The target was an AraC family transcriptional regulator from Gammaproteobacteria, possibly a single domain of it: MQNPVFHELPPLLIAGLREPLDDQSAKTIPLLWKKFAPYLGNIPCQKGRDAYGLCVKSNDSSNGLYYYMAGCEVSEFVDLPKDLSPLIVPAHKYVVFQHTKHISKIRETIDYVFDKWLPESGKQHNPQSIHFFERYTEDYNPETGFGGTEIWLPII

The starting binder was a 123-residue nanobody: QVKLEESGGGSVQAGGSLRLSCAASGHTSSIRAMGWFRQVPGKEREGVARITSNGSFIWYADSVRDRFTISQDNAKNTVYLQMNSLKLEDTAIYYCTLSGRSSYIFDTEDFVWGQGTQVTVSS

Backbone model:
């Protein structure tokens, strides 16, 4: 695993399709992306072409509700298609990990981040609004399943 | 290998409470998450609750949130499910589960499963 880099971001405005996280999510998240793909490039005020997969904690509730959102960044929420939901990601510090293997192995990278890197790092996870997110840049090749894939972990 | 033993099931009237326990034994150093699924006869198993060993991720199915609480005692490799305000639809076989991965996304392919314990809620 390459050494991660640290970033601080201002608030992100994300528009996307979301679904509850549950015991079917391994099967339904790929379907969610298929549903979202036609929106990419076609959302009012879309900012860039990066795609975001976000694990979001439902508000400040301690009730253990999470959802997954497949989305993109927008500069403002204007005339969103009715099936898309807005999300505001607060300003955070992040540690960013490059995923260099095939996309089918993304869970191995996520497990490494939480189970090995974080405990050994001396850093503290900041899961208040976002548990973590995946970022797919223009270098991601959906035909090969390689490149342009990042794991963003909010830290304190 | 890892072995799971559930306990605490039984019969209770609606509105009552039960506490399930599940202890893991054997090669427990690889445990990263534990949780509970349930199955009503003739239906598919559904997730109920999950907790990672470091406590960073706690999840509940929508149908049980605010009524059920998952907790753990890592020194004993044991997970608990406190089930309050029980409803008739909570009647099921409850299975303890164990995973060597702590990721937030549910993935049951690597789960170790207990034998199950019956919970019956009556009016």
């Amino acid at each position: 695993m390459q050494n991660p880099v640290f970033h601080e971001l201002p608030p992100l405005l994300i528009a996307g399709l979301r679904e509850p996280l549950d015991d079917q999510s391994a099967k339904t998240i790929p379907l969610l992306w298929k549903k979202f793909a036609p929106y990419l490039g076609n959302i009012p005020c879309q900012k860039g072409r990066d795609a975001y997969g976000l694990c979001v904690k439902s508000n400040d509730s301690s009730n253990g509700l999470y959802y997954y959102m497949a989305g993109c960044e927008v500069s403002e929420f204007v005339d969103l298609p009715k099936d898309l939901s807005p999300l505001i990601v607060p300003a955070h510090k992040y540690v960013v990990f490059q995923h260099t293997k095939h996309i089918s192995k993304i869970r191995e990278t996520i497990d490494y981040v939480f189970d090995k890197w974080l405990p050994e790092s001396g850093k503290q996870h900041n899961p208040q609004s976002i548990h973590f997110f995946e970022r797919y840049t223009e270098d991601y090749n959906p035909e090969t399943g390689f490149g342009g894939t990042e794991i963003w972990l909010p830290i304190i | 290998q890892v072995k799971l033993e559930e306990s605490g099931g039984g019969s209770v009237q609606a509105g009552g409470s039960l506490r399930l326990s599940c202890a893991a034994s054997g090669h427990t150093s690889s445990i990263r998450a534990m949780g509970w699924f349930r199955q009503v006869p003739g239906k598919e198993r559904e997730g109920v609750a999950r907790i990672t060993s470091n406590g960073s991720f706690i999840w509940y199915a929508d149908s049980v949130r605010d009524r059920f609480t998952i907790s753990q005692d890592n020194a004993k490799n044991t997970v608990y499910l406190q089930m309050n305000s029980l409803k008739l639809e909570d009647t099921a076989i409850y299975y303890c589960t164990l995973s060597g991965r702590s990721s937030y996304i549910f993935d049951t392919e690597d789960f170790v499963w207990g034998q199950g314990t019956q919970v019956t809620v009556s009016s």

The site combined a nonpolar patch (target L21, I29, C55, Y66, Y68 and F132, beside H131) with charged residues: D22 and D23 in a loop, and R107, D111 and D115 in a helix. The nanobody met it with all three of its binding loops (CDRs) and some framework. Numbering runs sequentially along each chain, without an antibody scheme.

All structures and binding outcomes here were computed, not measured. Each variant was built on the best design so far, called the working design, and compared with it.

## Variant 1: S56R

Binder S56, in CDR2, only grazed target Y66 and H131. With arginine there, predicted affinity fell sharply. No reliable bound structure emerged, so the cause is uncertain, but a long, positive side chain may have been hard to accommodate.

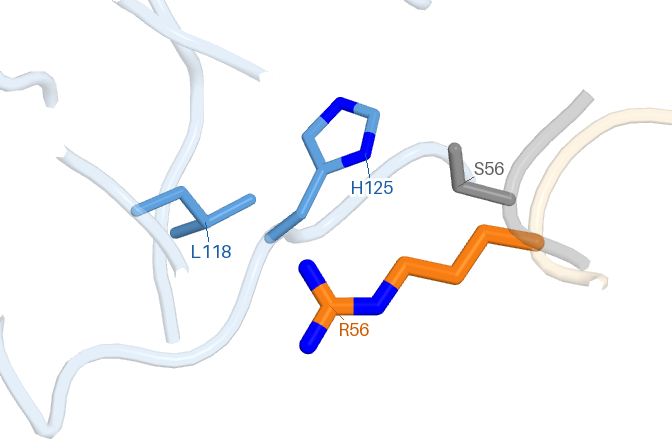
S56R overlaid on the working design's pose near target L118 and H125, with the old side chain gray, the new one orange and target residues blue. These views use one predicted model apiece and draw its polar contacts as dashes; only those that persist from model to model count as bonds in the text.

## Variant 2: F57A/D107F

In CDR2, binder F57 rested against target Y66 and H131, while D107 in CDR3 formed a salt bridge with target R107. The modelled interaction became much weaker, and the complex could not be placed with confidence. Losing either the aromatic contact or the charge pair could have been responsible.

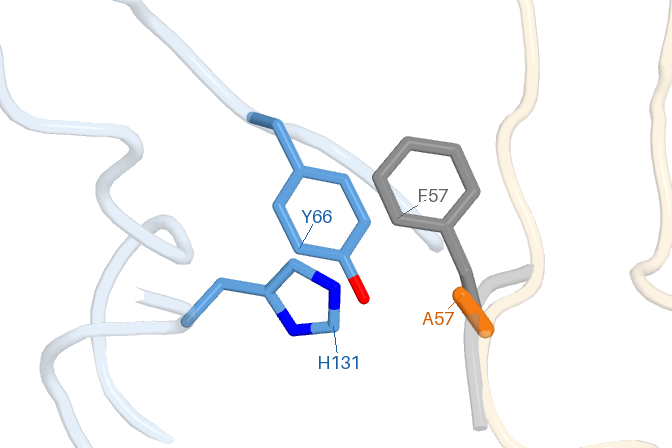
F57A overlaid on the working design's pose, with target Y66 and H131.

## Variant 3: Y104K/E109D

Both edits were in CDR3. Binder Y104 lay against target L21, C55, Y68 and F132, whereas E109 had no steady contact. Predicted affinity dropped steeply, leaving no trustworthy pose. Lysine is the likelier culprit, since burying a charge against a nonpolar patch is costly, though it was not tested alone.

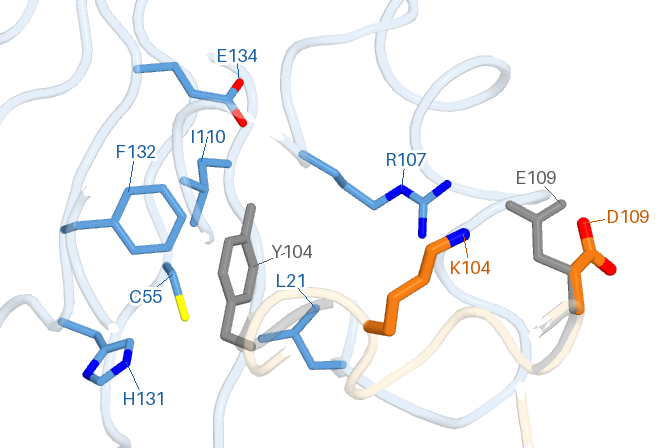
Y104K/E109D overlaid on the working design's pose, with target residues including L21, C55, R107 and F132.

## Variant 4: R101M/I105Q

Binder R101, in CDR3, touched target D111 but also sat near the like charge of target R107. Its loop neighbor I105 contacted target I29. The pair of edits greatly weakened the modelled interaction, and no dependable complex was found. Any relief from charge repulsion may have been outweighed by losing a positive partner for D111 or by making position 105 polar.

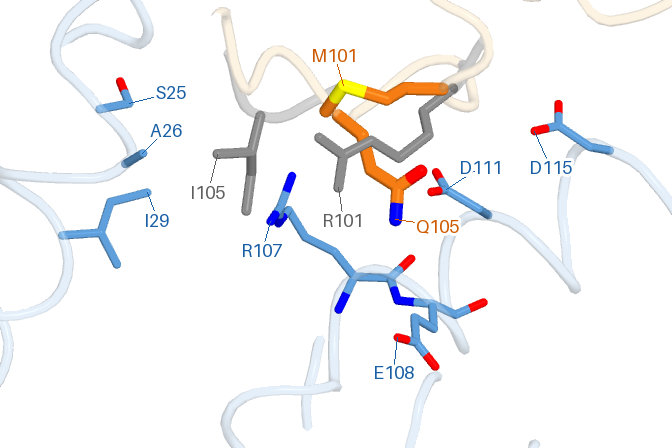
R101M/I105Q overlaid on the working design's pose, with target residues including I29, R107 and D111.

## Variant 5: G100D/Y104V/F106W

In CDR3, binder G100 had no steady contact, Y104 occupied the nonpolar patch, and F106 leaned on target D22 and D23. Predicted affinity rose sharply, and this became the working design.

V104 kept target L21, C55 and F132, trading Y68 for H131. W106 still lay on D22 and D23, D100 just brushed target D115, and binder D107 stopped packing against target R107. A compact residue at 104 may have let the loop seat better, but the credit cannot be divided among the edits.

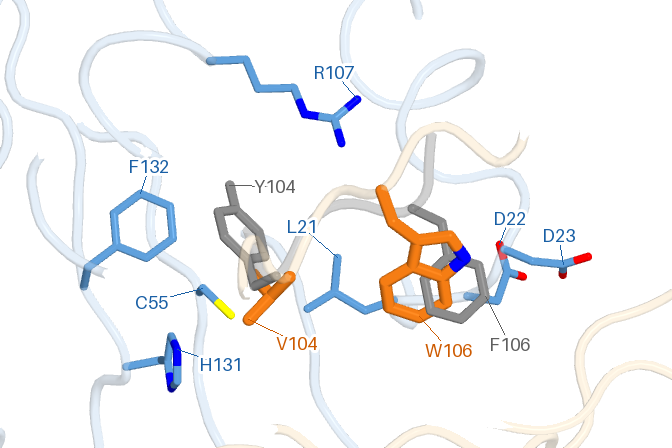
Y104V and F106W, with target residues including L21, D22, D23, C55, H131 and F132.

## Variant 6: R32H/D100Y/W106H

Binder R32, in CDR1, lay against target D115, which D100 touched only lightly. W106 covered target D22 and D23. The modelled interaction was far weaker, with no convincing pose. Histidine is mostly neutral, so it would probably replace arginine poorly beside an aspartate, and it offers less surface than tryptophan.

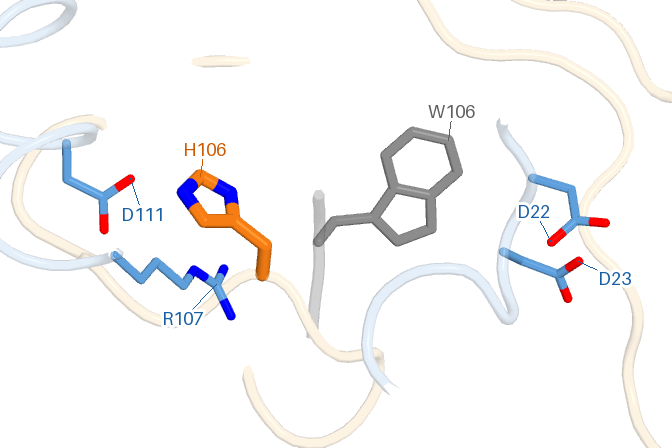
W106H overlaid on the working design's pose, with target D22, D23, R107 and D111.

## Variant 7: R32H/W106Q

Binder R32 and W106 were again replaced at their contacts with target D115 and the D22–D23 loop, this time with D100 intact. Again predicted affinity fell a long way and the pose was unresolved. D100Y was therefore not needed for such a loss, which could have come from removing the charge at 32, the large ring at 106, or both.

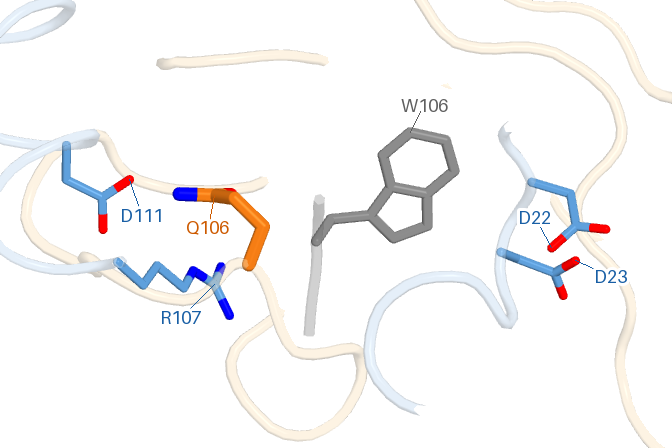
W106Q overlaid on the working design's pose, with target D22, D23, R107 and D111.

## Variant 8: S56D

In the working design, binder S56 skimmed target Y66, H125, P127 and H131. Aspartate made the modelled interaction stronger, and the edit was carried forward.

D56 formed a hydrogen bond with target H125 and settled against P127. As the only edit, it earns the credit. Its short carboxylate apparently turned a loose contact into a specific one, where arginine had offered a longer reach and the opposite charge.

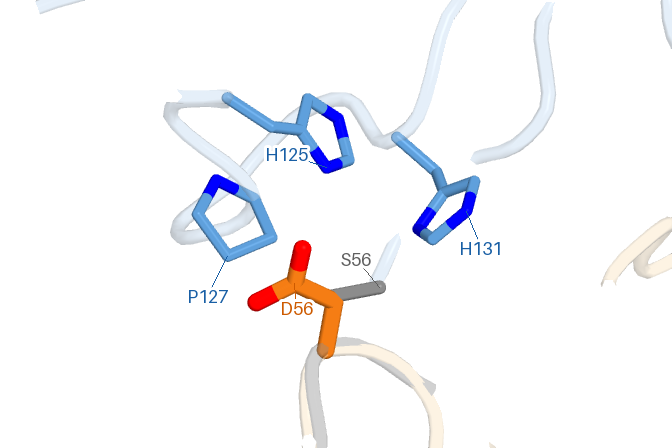
S56D, with target H125, P127 and H131.

## Variant 9: D56Y/V104M

Binder D56 held the hydrogen bond to target H125, and V104 touched target L21, C55 and H131. Predicted affinity fell.

Y56 lay against target F114, L118 and H125 without that bond, while M104 left L21 and reached Y66 and F132. Elsewhere, binder N54 and S103 gained hydrogen bonds to the target helix, but S102 lost its backbone bond to target D115, and F57 and Y60 each lost some packing. The larger side chains seem to have shifted the fit unfavorably.

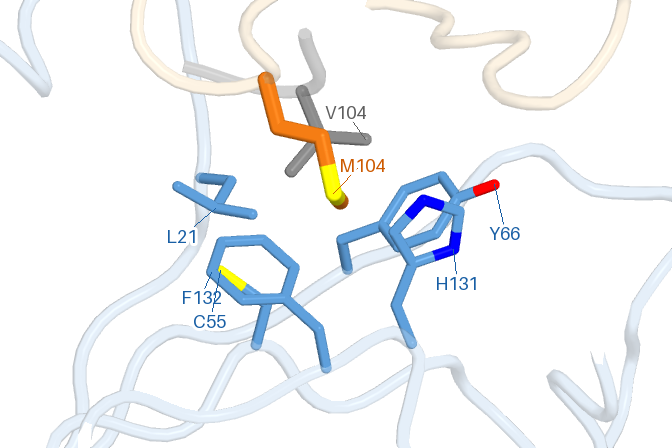
V104M, with target L21, C55, Y66, H131 and F132.

## Variant 10: F57V/W106F

Binder F57 nestled among target L21, Y66 and H131, and W106 lay on target D22 and D23. This combination weakened the modelled interaction greatly.

V57 touched only target L65, and F106 only D23. Binder D56 exchanged target H125 and P127 for Y66 and a salt bridge with target K57, while binder W59 lost its hydrogen bond to the target L21 backbone. CDR2 appeared to have slipped, plausibly because valine could not fill the ring's place, although W106F may have contributed.

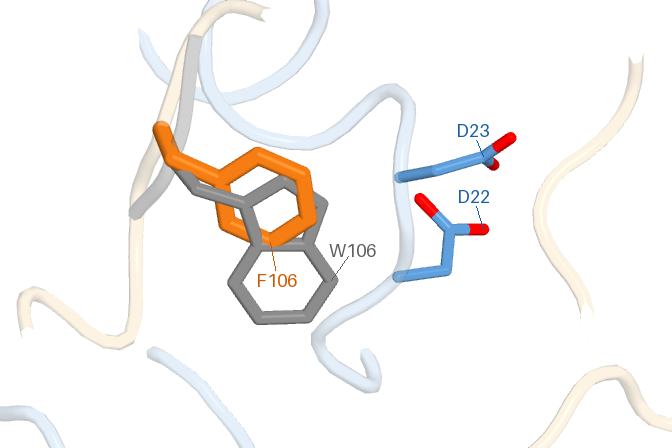
W106F, with target D22 and D23.

## Variant 11: V104P/W106Y

Binder V104 sat against target L21, C55 and H131, with W106 on target D22 and D23. Predicted affinity rose, and both edits joined the working design.

P104 contacted target C55, H131 and F132, and Y106 touched D23. Binder I105 gained target F132, and binder D107 gained a salt bridge with target R107. Proline restricts the backbone and may have held CDR3 in a shape that suited its neighbors, though the tyrosine's share is unknown.

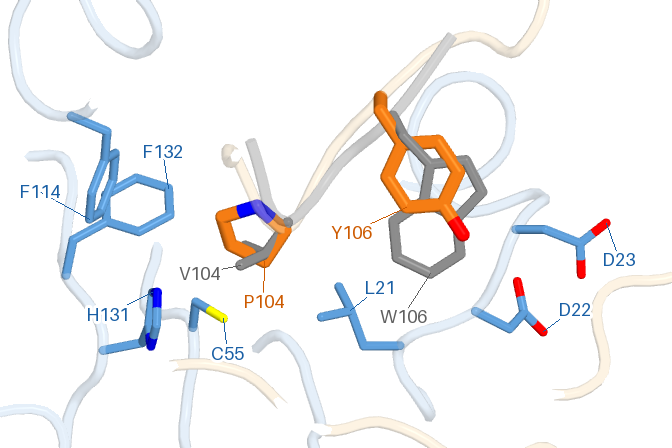
V104P/W106Y, with target residues including D23, C55, H131 and F132.

## Variant 12: F57M/I58Y/S102Y

Binder F57 contacted target L21, Y66 and H131, and the backbone of I58 hydrogen-bonded to Y66. In CDR3, S102 bonded to target D115 through both backbone and side chain. The result was a large fall in predicted affinity.

M57 lost target L21, Y58 lay against N63 and G64, and Y102 touched F114 and D115 without serine's bonds. Binder D56 gained a backbone bond to target Y66, but framework Y60 lost its hold on target G64. Disruption in either loop could explain the drop.

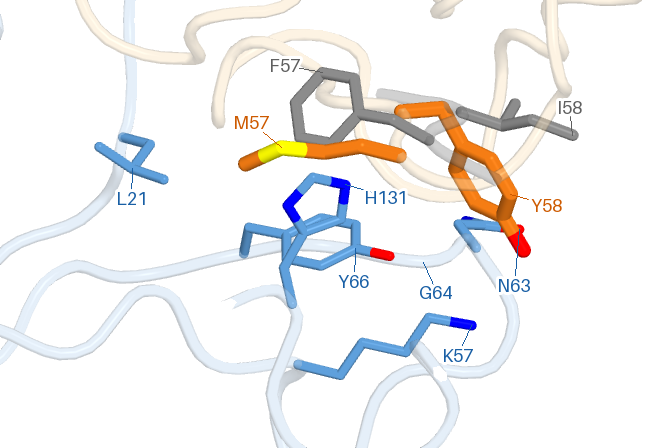
F57M and I58Y, with target residues including L21, N63, G64, Y66 and H131.

## Variant 13: D56Y/D100E/S103Y

Binder D56 engaged target H125 and P127. In CDR3, D100 was barely within reach of target D115, as was S103 of I110 and D111. The modelled interaction came out much weaker.

Y56 lost the H125 hydrogen bond but touched target L118 and made a backbone bond to H131. E100 stayed marginal, and Y103 met target R107, I110 and F132. Binder I105 added contacts, while F57, I58 and W59 all lost some. The added bulk probably cost more in CDR2 than it recovered elsewhere.

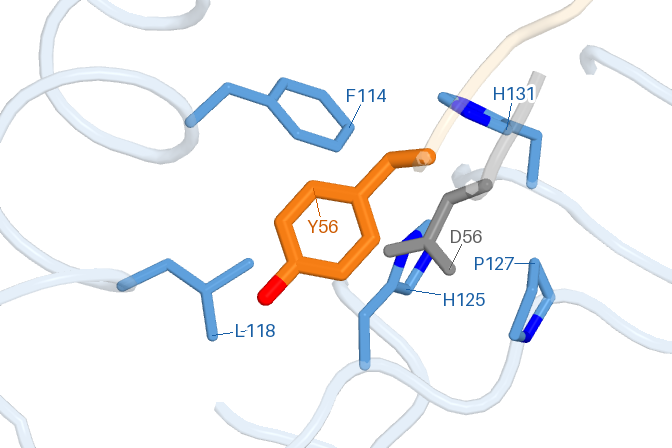
D56Y, with target F114, L118, H125, P127 and H131.

## Variant 14: S102Y

Binder S102, hydrogen-bonded to target D115, was now changed alone. Predicted affinity plunged.

Y102 rested on target F114 and D115 and made a backbone bond to D111, but the bonds to D115 were gone, and binder I105 lost target F132. Serine's small hydroxyl likely held the loop close to the helix in a way tyrosine could not. This edit alone could have accounted for the decline in variant 12.

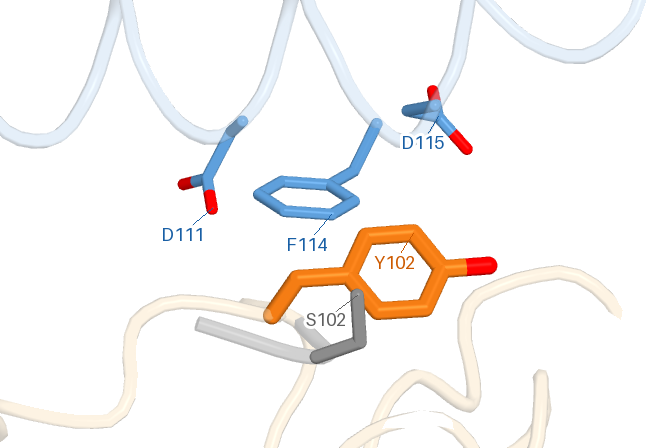
S102Y, with target D111, F114 and D115.

## Variant 15: W59Y

Binder W59, in CDR2, hydrogen-bonded to the backbone of target L21 and lay against D22 and Y66. The modelled interaction got weaker with tyrosine.

Y59 kept only target D22, and binder I58 lost its backbone bond to target Y66. Tryptophan's broad ring and its NH donor apparently spanned this spot in a way the smaller aromatic could not.

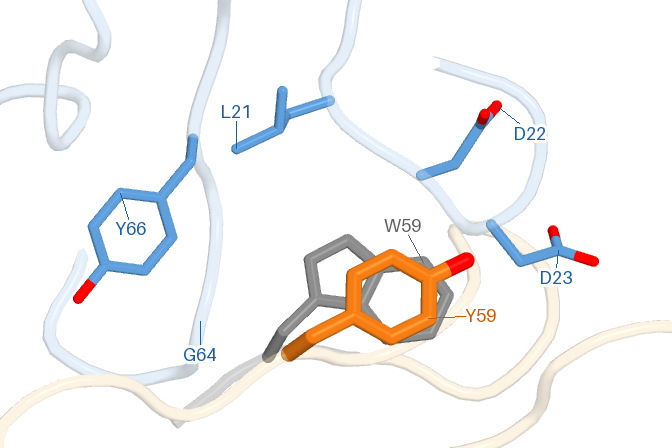
W59Y, with target L21, D22, D23, G64 and Y66.

## Variant 16: D56T/R101Q/I105P

Binder D56 bonded to target H125, R101 by now formed a salt bridge with target D111, and I105 sat among target A26, I29, Y68 and F132. Predicted affinity fell heavily, and no credible complex was obtained. The edits removed two well-placed charges and reshaped a nonpolar anchor, so any of them might have been the cause.

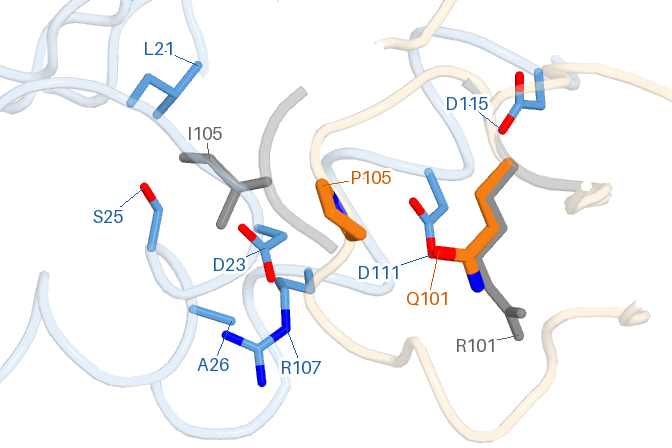
I105P and R101Q overlaid on the working design's pose, with target residues including A26, R107 and D111.

## Variant 17: F57W/I105M

Binder F57 touched target L21, Y66 and H131, while I105 touched target A26, I29, Y68 and F132. Though both positions stayed hydrophobic, the modelled interaction became far weaker.

W57 kept the old contacts and added target C55. M105 lost A26 and Y68 and made a backbone bond to target R107, whose salt bridge with binder D107 disappeared. The losses suggest that flexible methionine fit less well than branched isoleucine, but crowding by tryptophan cannot be excluded.

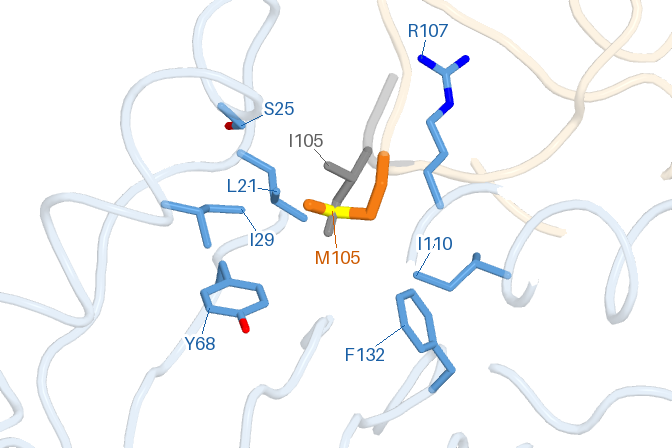
I105M, with target residues including I29, Y68, R107 and F132.

## Variant 18: D56L/S102K/I105W

Binder D56 and S102 supplied hydrogen bonds to target H125 and D115, and I105 filled the space by target I29 and F132. There was a steep drop in predicted affinity, with no reliable pose to inspect. Leucine's side chain cannot hydrogen-bond, and lysine and tryptophan may have been too large for their places.

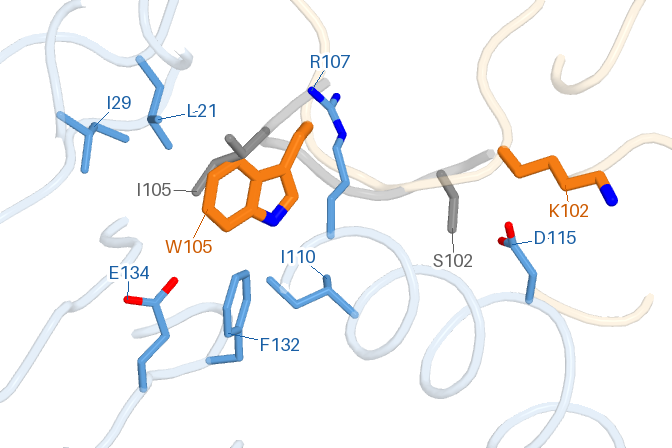
I105W and S102K overlaid on the working design's pose, with target residues including I29, D115 and F132.

## The final design

Variant 11 was the best overall, carrying S56D/G100D/Y104P/F106Y relative to the start. Its predicted affinity was far higher than the starting nanobody's, and its interface was modelled with confidence.

Its sequence was: QVKLEESGGGSVQAGGSLRLSCAASGHTSSIRAMGWFRQVPGKEREGVARITSNGDFIWYADSVRDRFTISQDNAKNTVYLQMNSLKLEDTAIYYCTLSDRSSPIYDTEDFVWGQGTQVTVSS

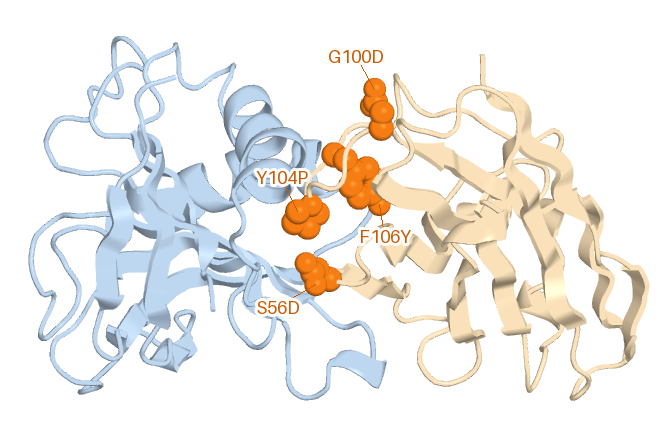
The final complex, with the target pale blue, the binder pale orange and side chains that differ from the start as orange spheres.

In CDR2, the predictions favored aspartate at binder position 56 for target H125, phenylalanine at 57 against target L21, Y66 and H131, and tryptophan at 59 to bond with the L21 backbone. Framework F37 and G47 met target D23, while Y60 and R65 held the target's N63–L65 stretch, though none of these framework residues was varied.

In CDR3, they favored serine at 102 for target D115, a compact nonpolar residue such as proline or valine at 104, isoleucine at 105 by target I29 and F132, and tyrosine or tryptophan at 106 beside target D23. Binder R32, R101 and D107 paired with target D115, D111 and R107, respectively. The role of binder D100 remained unclear. The clearest evidence came from the single edits at 56, 59 and 102, as the other positions changed only in combination.

The predictions argued against bulk at 56 and 102, charge at 104, and giving up the salt bridges. They favored side chains sized to their spot, and disfavored larger ones that gained surface contact at the expense of an established hydrogen bond.